# A nanobody against archaeal RepA

A negatively charged aspartate sits close to an oily isoleucine and valine on the strands of the target, replication protein RepA from a Candidatus Woesearchaeota archaeon. The binder, a 113-residue nanobody, spans this mixed surface and reaches nearby loops and a helix. Every structure and outcome here is a prediction, and nothing has been measured.

Target sequence: MPEMQTSMEAVRLNPLIPAYKEKFIKDIKKEDIKLAVSGIIVSKDNGKIVIDDTTGNIPVEIETELEMNKFVRVFGVLIPYDDGFEVQGHIIQDLSELDIEKYMKVKALLQ

Starting nanobody: EVQLVESGGGVVQPGGSLRLSCVASRITVSTSVMAWYRQTPGNQRDWLATITSSGGTNYADSVKGRFTVSRDNAKNTVYLQMNSLRPEDTALYYCRDGFRQYWGQGTLVTVSS

Predicted complex (target, then binder):
Amino acid sequence: MPEMQTSMEAVRLNPLIPAYKEKFIKDIKKEDIKLAVSGIIVSKDNGKIVIDDTTGNIPVEIETELEMNKFVRVFGVLIPYDDGFEVQGHIIQDLSELDIEKYMKVKALLQ
Amino acid sequence: EVQLVESGGGVVQPGGSLRLSCVASRITVSTSVMAWYRQTPGNQRDWLATITSSGGTNYADSVKGRFTVSRDNAKNTVYLQMNSLRPEDTALYYCRDGFRQYWGQGTLVTVSS
Repeated sequence: MPEMQTSMEAVRLNPLIPAYKEKFIKDIKKEDIKLAVSGIIVSKDNGKIVIDDTTGNIPVEIETELEMNKFVRVFGVLIPYDDGFEVQGHIIQDLSELDIEKYMKVKALLQ
Repeated sequence: EVQLVESGGGVVQPGGSLRLSCVASRITVSTSVMAWYRQTPGNQRDWLATITSSGGTNYADSVKGRFTVSRDNAKNTVYLQMNSLRPEDTALYYCRDGFRQYWGQGTLVTVSS
């Protein structure tokens, strides 16, 4: 059974896409690489948005048709600078139809 | 229950000014993202201005330079100062809490000669 065991372990140990870490903006550290952040779009200009999750705000480089003031979750790669952070966004989800208050409370409890 | 109550609307001449107020209950405006919208008959609500939890502001191009959003945390109130009003600013104005997705009842602004 070593061949079956090795196949299962290889699949579990080497996923094609690493999991993103869900973060509040205040808790982002330069060691974070792939992350997800959720917040309100408070600025949108030329392929960039800024989202605010009440703990901070962060610029996200992403093209989107989503409007100002939508509650979104962005998955991306952290880009650290000397004076802050930016996210190179890969995926954006409109979560505006969720119970956002409960979503944020559950996120806080799981941190 | 969360309540948002807009007030300060009225009839003004072009070039005039109004200040709208949005008094909130059961939420704290200083720790939320608050926004102003307006709506004309038969159209969707248009975003105008946002004030973030940190106090940063942003504006739609159509009102930038003429409208200013602000808040008074002691009164739990958000304001929209509207200057240089034009007939196309005639609309029902709403405030909104972005995290709880509630709308107020709206306050009517009419700009006409």

Numbering is sequential along each chain, with no antibody scheme. Mutations are always in the binder, and each design is compared with the baseline, the best design so far.

## The strands and the loops facing them

The first design is S53V/N58S, both in CDR2. Binder S53 hydrogen-bonds to target D52, and binder N58 to target S43 and the backbone of V42. The variant is predicted to bind worse than the baseline. V53 rests against target T54, while S58 keeps only the backbone bond. Lost polar contacts are a likely cost, though the two mutations cannot be separated.

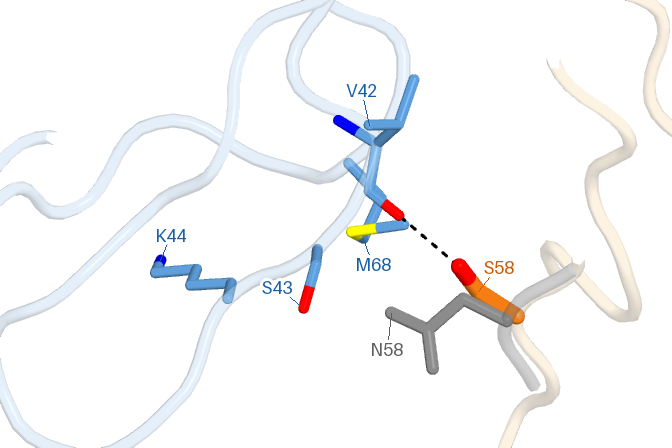
N58S near target V42, S43 and M68, with the old side chain gray, the new one orange and target residues blue. Each close-up shows one of several predicted models, with close polar atoms joined by dashes; a bond that most other predictions lack is treated as absent in the text.

In V33I/S54D, CDR1 residue V33 starts against target I40, V42 and D52, while binder S54 grazes target D52 and N57. This variant performs below the baseline in the prediction. I33 keeps the same partners, but D54 puts a negative charge near target D52. Repulsion is plausible, although the larger isoleucine may contribute.

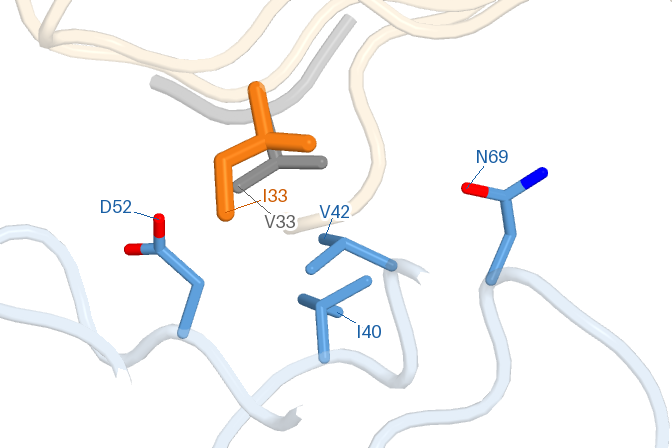
V33I beside target I40, V42 and D52.

A35G/F99Q changes binder A35, which brushes target N69, and CDR3 residue F99, which lies against target I40, D53, T54 and F71. Predicted association is strongly disfavored relative to the baseline. No reliable pose emerges. Glutamine probably replaces the ring's nonpolar surface poorly, and glycine may also loosen the binder's strand.

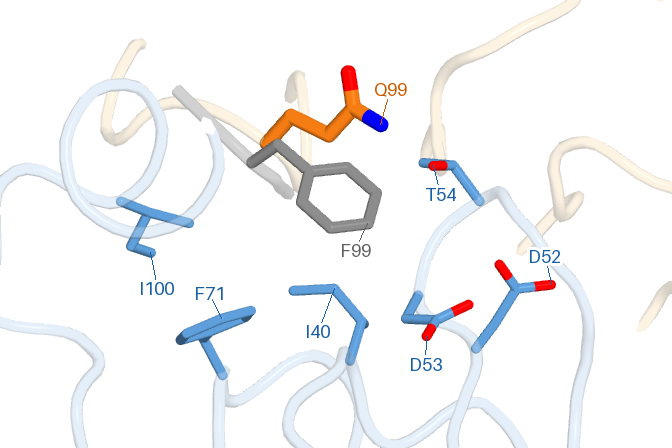
F99Q laid onto the baseline pose, near target I40, T54 and F71.

V33A alone trims the valine that touches target I40, V42 and D52. Modelled binding is much worse, and the binder cannot be placed with confidence. A lone methyl group is probably too small to cover this patch.

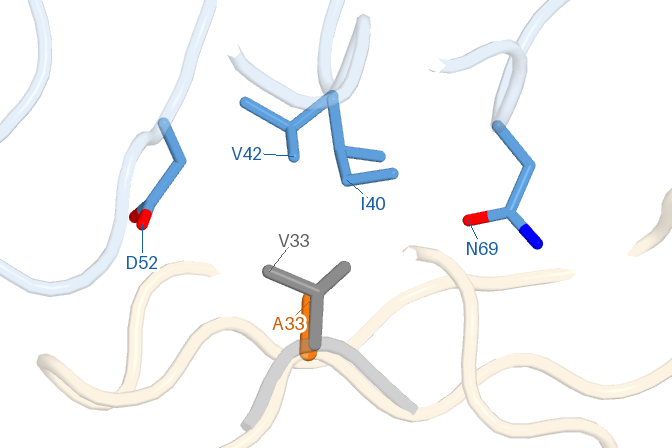
V33A laid onto the baseline pose, facing target I40, V42 and D52.

N58F replaces the asparagine bonded to target S43 and the V42 backbone. The variant is predicted to perform far below the baseline. Its pose is uncertain, but phenylalanine adds bulk and cannot make side-chain hydrogen bonds, and either could matter.

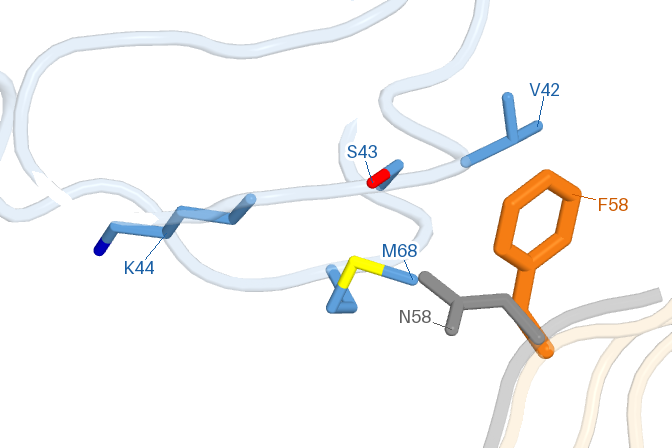
N58F near target V42, S43 and M68.

S53N lengthens the residue that hydrogen-bonds to target D52. Computed association is less favorable than the baseline's. N53 bonds to the backbone of target T54 instead, and binder N58 gains contact with target M68. Since valine also gives up the D52 bond, serine's short hydroxyl seems particularly suited to reaching that carboxylate.

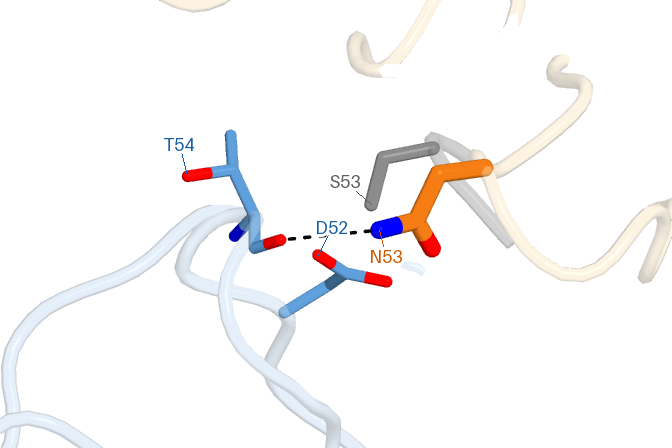
S53N beside target D52 and T54.

N58S/R100N alters both sides of the site: binder N58 bonds to target V42 and S43, and binder R100 forms a salt bridge with target E101. Binding is predicted to be worse. The model settles on no dependable pose, so it is unclear whether the shorter polar side chain or the missing charge matters more.

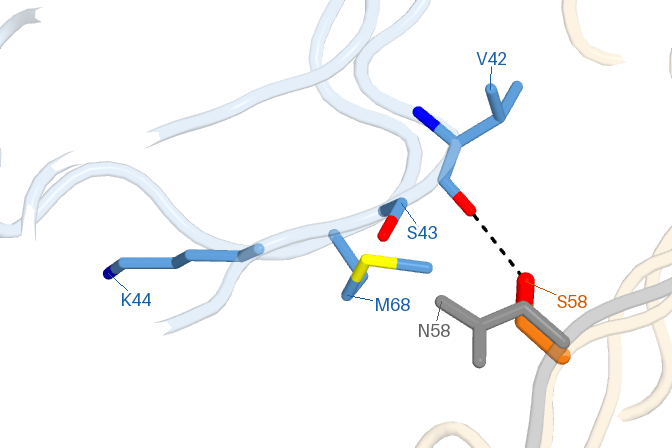
N58S near target V42, S43 and M68.

G98Y adds a ring to a CDR3 glycine that only skims target I40 and I100. Predicted performance falls far below the baseline, with no trustworthy pose. Tyrosine may be too large or rigid for the available space.

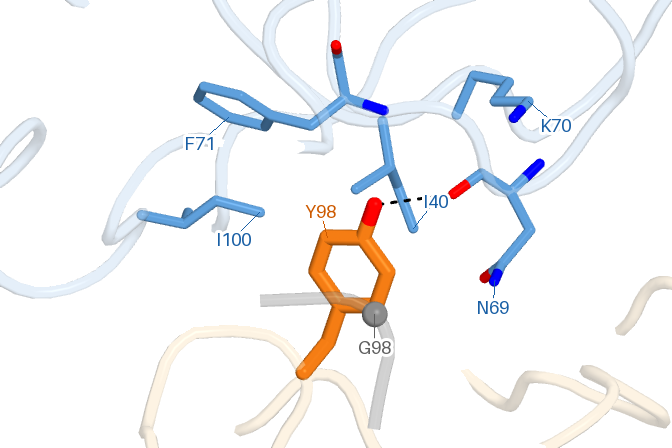
G98Y among target I40, N69, F71 and I100.

V33N puts an amide in place of the valine against target I40, V42 and D52. Modelled association is strongly disfavored, and the pose is again unresolved. Together with alanine, this suggests that the position needs both enough volume and a nonpolar surface.

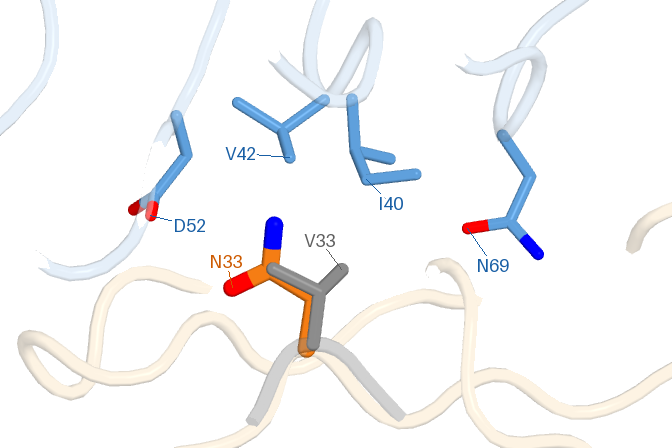
V33N laid onto the baseline pose, facing target I40, V42 and D52.

T50M/T52K replaces the CDR2 threonines that lie against target V42. The variant is expected to bind much worse than the baseline. No convincing complex forms in the model. Both new side chains are long, so crowding is plausible, but neither can be singled out.

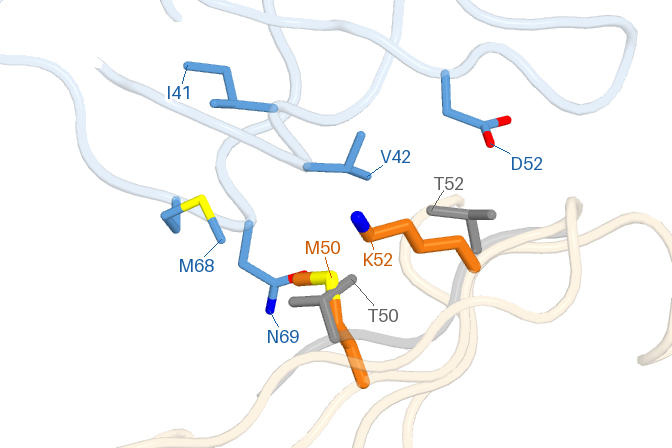
T50M and T52K near target V42, D52, M68 and N69.

T52S removes just a methyl group from one of those threonines on target V42. This variant is predicted to outperform the baseline and takes its place. S52 still touches target V42, and the backbone of binder S53 gains a hydrogen bond to target D52, while binder N58 loses its bond to the V42 backbone. The smaller residue may let CDR2 settle more comfortably against the aspartate.

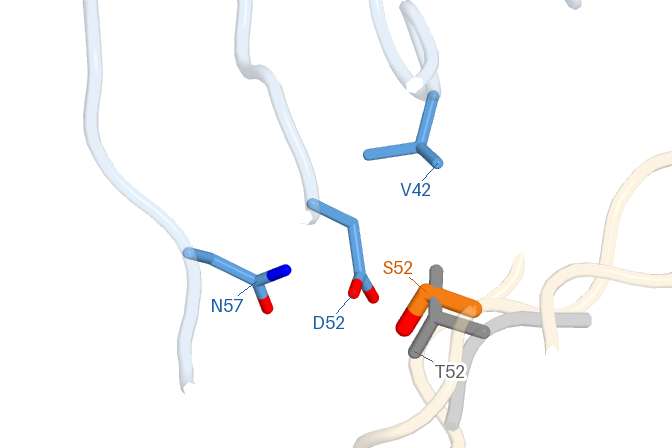
T52S near target V42, D52 and N57.

## CDR3 and the target helix

With T52S carried forward, R100N removes the arginine paired with target E101. Association is computed to be less favorable than the baseline's. N100 hardly reaches the glutamate, and binder N58 loses its bond to target S43. A short, neutral amide probably cannot replace arginine's reach and charge.

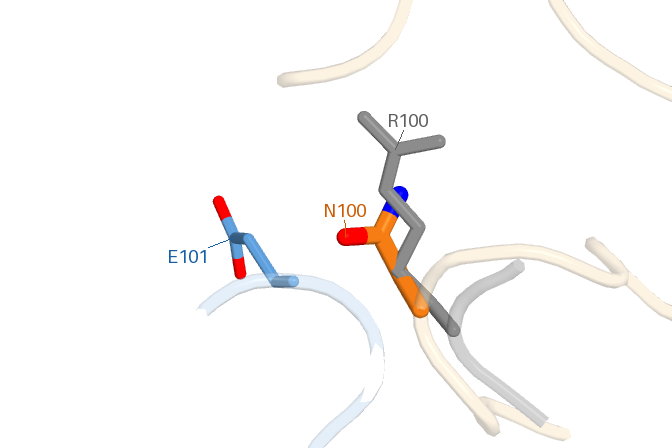
R100N opposite target E101.

F99I exchanges the ring that now contacts target I40, D53, T54, F71 and I100 for a branched aliphatic side chain. Predicted binding is much better, and this becomes the baseline. I99 touches only target I40, T54 and I100. However, binder Q101 gains a hydrogen bond to the backbone of target I100, and binder N58 regains its bond to the V42 backbone. The compact side chain seems to let the whole interface seat better, despite having fewer partners itself.

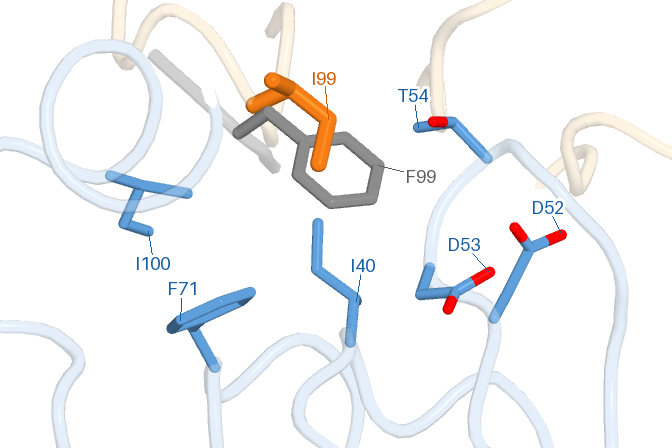
F99I among target I40, T54, F71 and I100.

On the T52S/F99I baseline, I99L/R100L changes the isoleucine against target I40, T54 and I100 and the arginine paired with target E101. The variant performs far worse in the prediction and has no reliable pose. Leucine cannot form the salt bridge, and its different branching may fit position 99 poorly, but their shares are unknown.

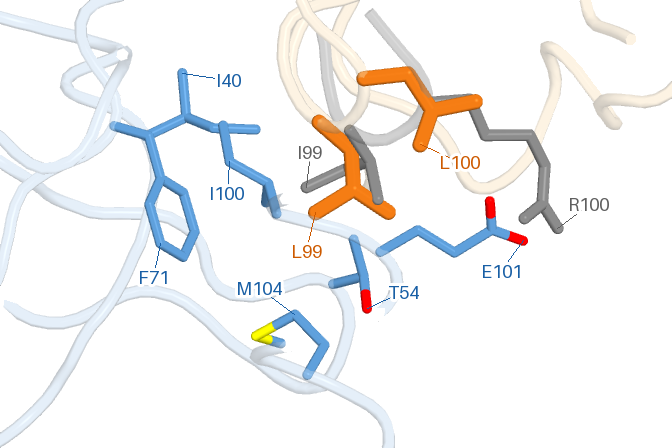
I99L and R100L near target I40, T54, I100 and E101.

S52L/I99F enlarges the serine on target V42 and the isoleucine on target I40, T54 and I100. Predicted association is strongly disfavored, with the binder's placement uncertain. The design reverses the helpful F99I, and leucine may additionally crowd a spot where serine is preferred even to threonine.

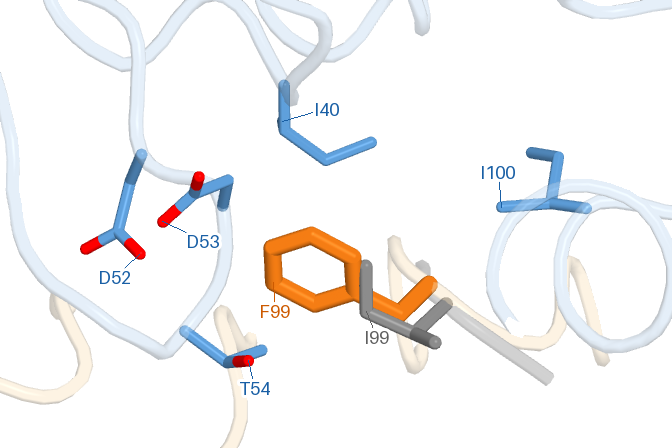
I99F near target I40, D53, T54 and I100.

T31S/G98L changes two peripheral residues: binder T31 grazes target T54, and binder G98 skims target I40 and I100. The variant is predicted to bind better, and both mutations join the baseline. S31 remains marginal, whereas L98 nestles against target I40 and N69. Binder I99 gains a backbone-to-backbone hydrogen bond with target E101, and binder S53 meets target T54, while binder V33 loses touch with target V42. Leucine may fill a space that tyrosine cannot fit, though no design isolates its contribution.

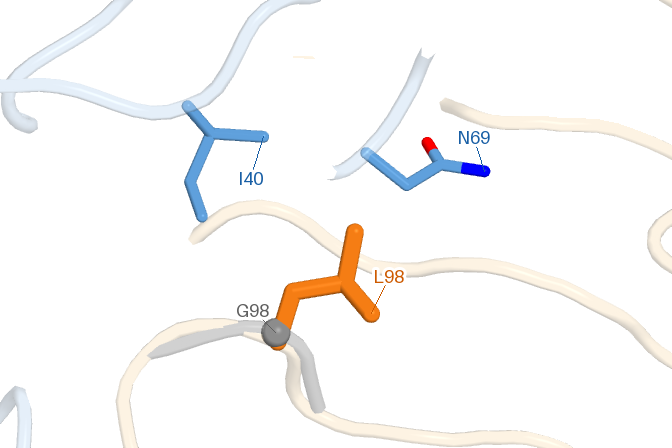
G98L beside target I40 and N69.

## The rim near target T54

S31N changes the CDR1 serine that only brushes target T54. Modelled performance is on par with the baseline, which keeps serine. N31 is equally marginal, so its amide probably finds no useful partner.

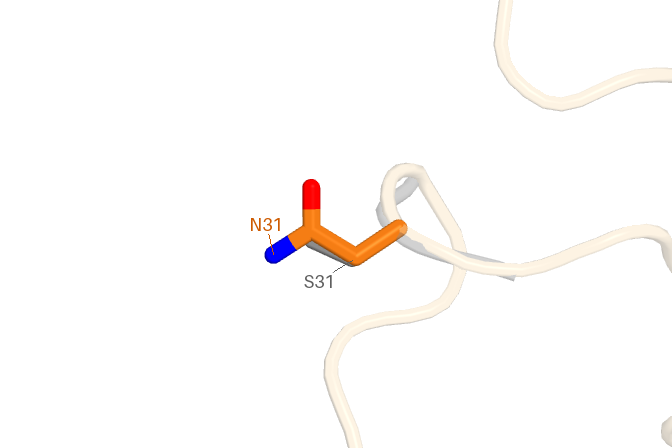
S31N, with no target residue close enough to be drawn.

S54H/R100N replaces binder S54, now hydrogen-bonded to target N57, and the arginine paired with target E101. Computed association is strongly disfavored. H54 leans on target G56 instead, and N100 scarcely meets the glutamate. The contact of binder S53 with target T54 disappears, as does the backbone bond of binder I99 with target E101. R100N is unfavorable alone on an earlier baseline, and losing the N57 bond may compound it.

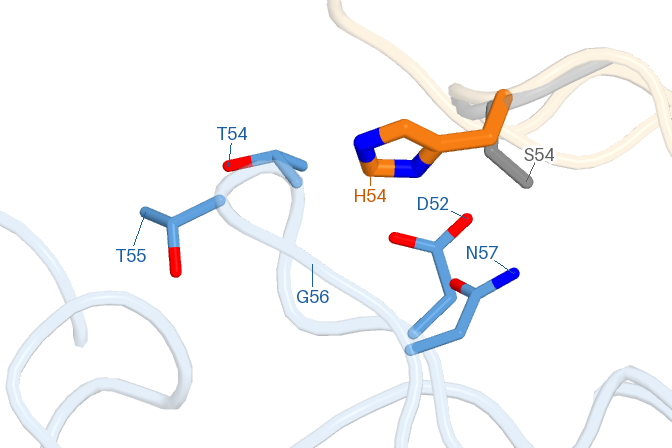
S54H near target D52, G56 and N57.

S31R puts a long, positive side chain where serine grazes target T54. Predicted binding is about the same, and the baseline stands. R31 still makes little contact, suggesting that this position is largely exposed to solvent.

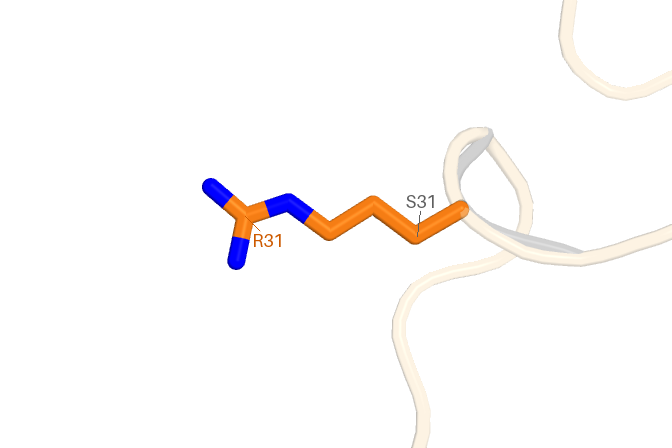
S31R, with no target residue within drawing range.

## The whole interface

The best design carries T31S/T52S/G98L/F99I. It is predicted to bind far better than the starting nanobody, with a confidently modelled interface.

Final nanobody: EVQLVESGGGVVQPGGSLRLSCVASRITVSSSVMAWYRQTPGNQRDWLATISSSGGTNYADSVKGRFTVSRDNAKNTVYLQMNSLRPEDTALYYCRDLIRQYWGQGTLVTVSS

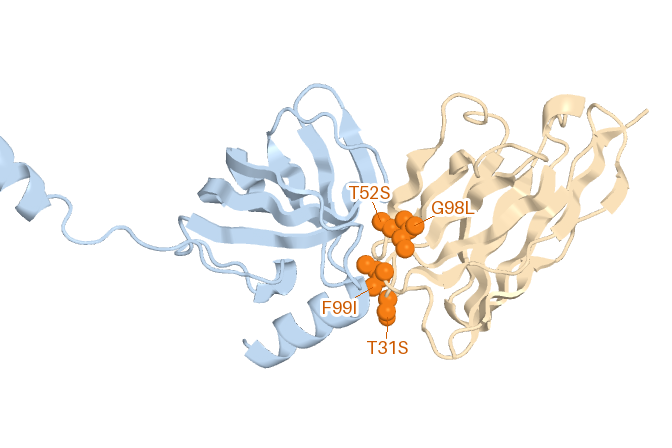
The final complex, with the target pale blue, the binder pale orange and side chains that differ from the start as orange spheres.

The predictions favor medium-sized aliphatic side chains around target I40: binder V33, L98 and I99, the last also reaching target I100 and M104 on the helix. They disfavor alanine or asparagine at 33 and tyrosine at 98, and clearly prefer isoleucine to phenylalanine at 99.

Along CDR2, they favor small polar residues. Binder S52 fits against target V42 and D52, S53 bonds to target D52, S54 to target N57, T50 to target N69, and N58 to the backbone of target V42. Designs that add bulk here, or a negative charge near target D52, fare worse, though many carry paired mutations.

At the helix, the predictions favor keeping binder R100 for its salt bridge with target E101. Binder Q101 bonds to the backbone of target S96, L98 and I100, and framework W47 covers target M68 and N69, but neither is varied. Binder position 31 appears indifferent among serine, asparagine and arginine. Overall, the modelled site favors a snug nonpolar center, short hydrogen-bonding side chains beside the aspartate, and a positive charge facing the glutamate.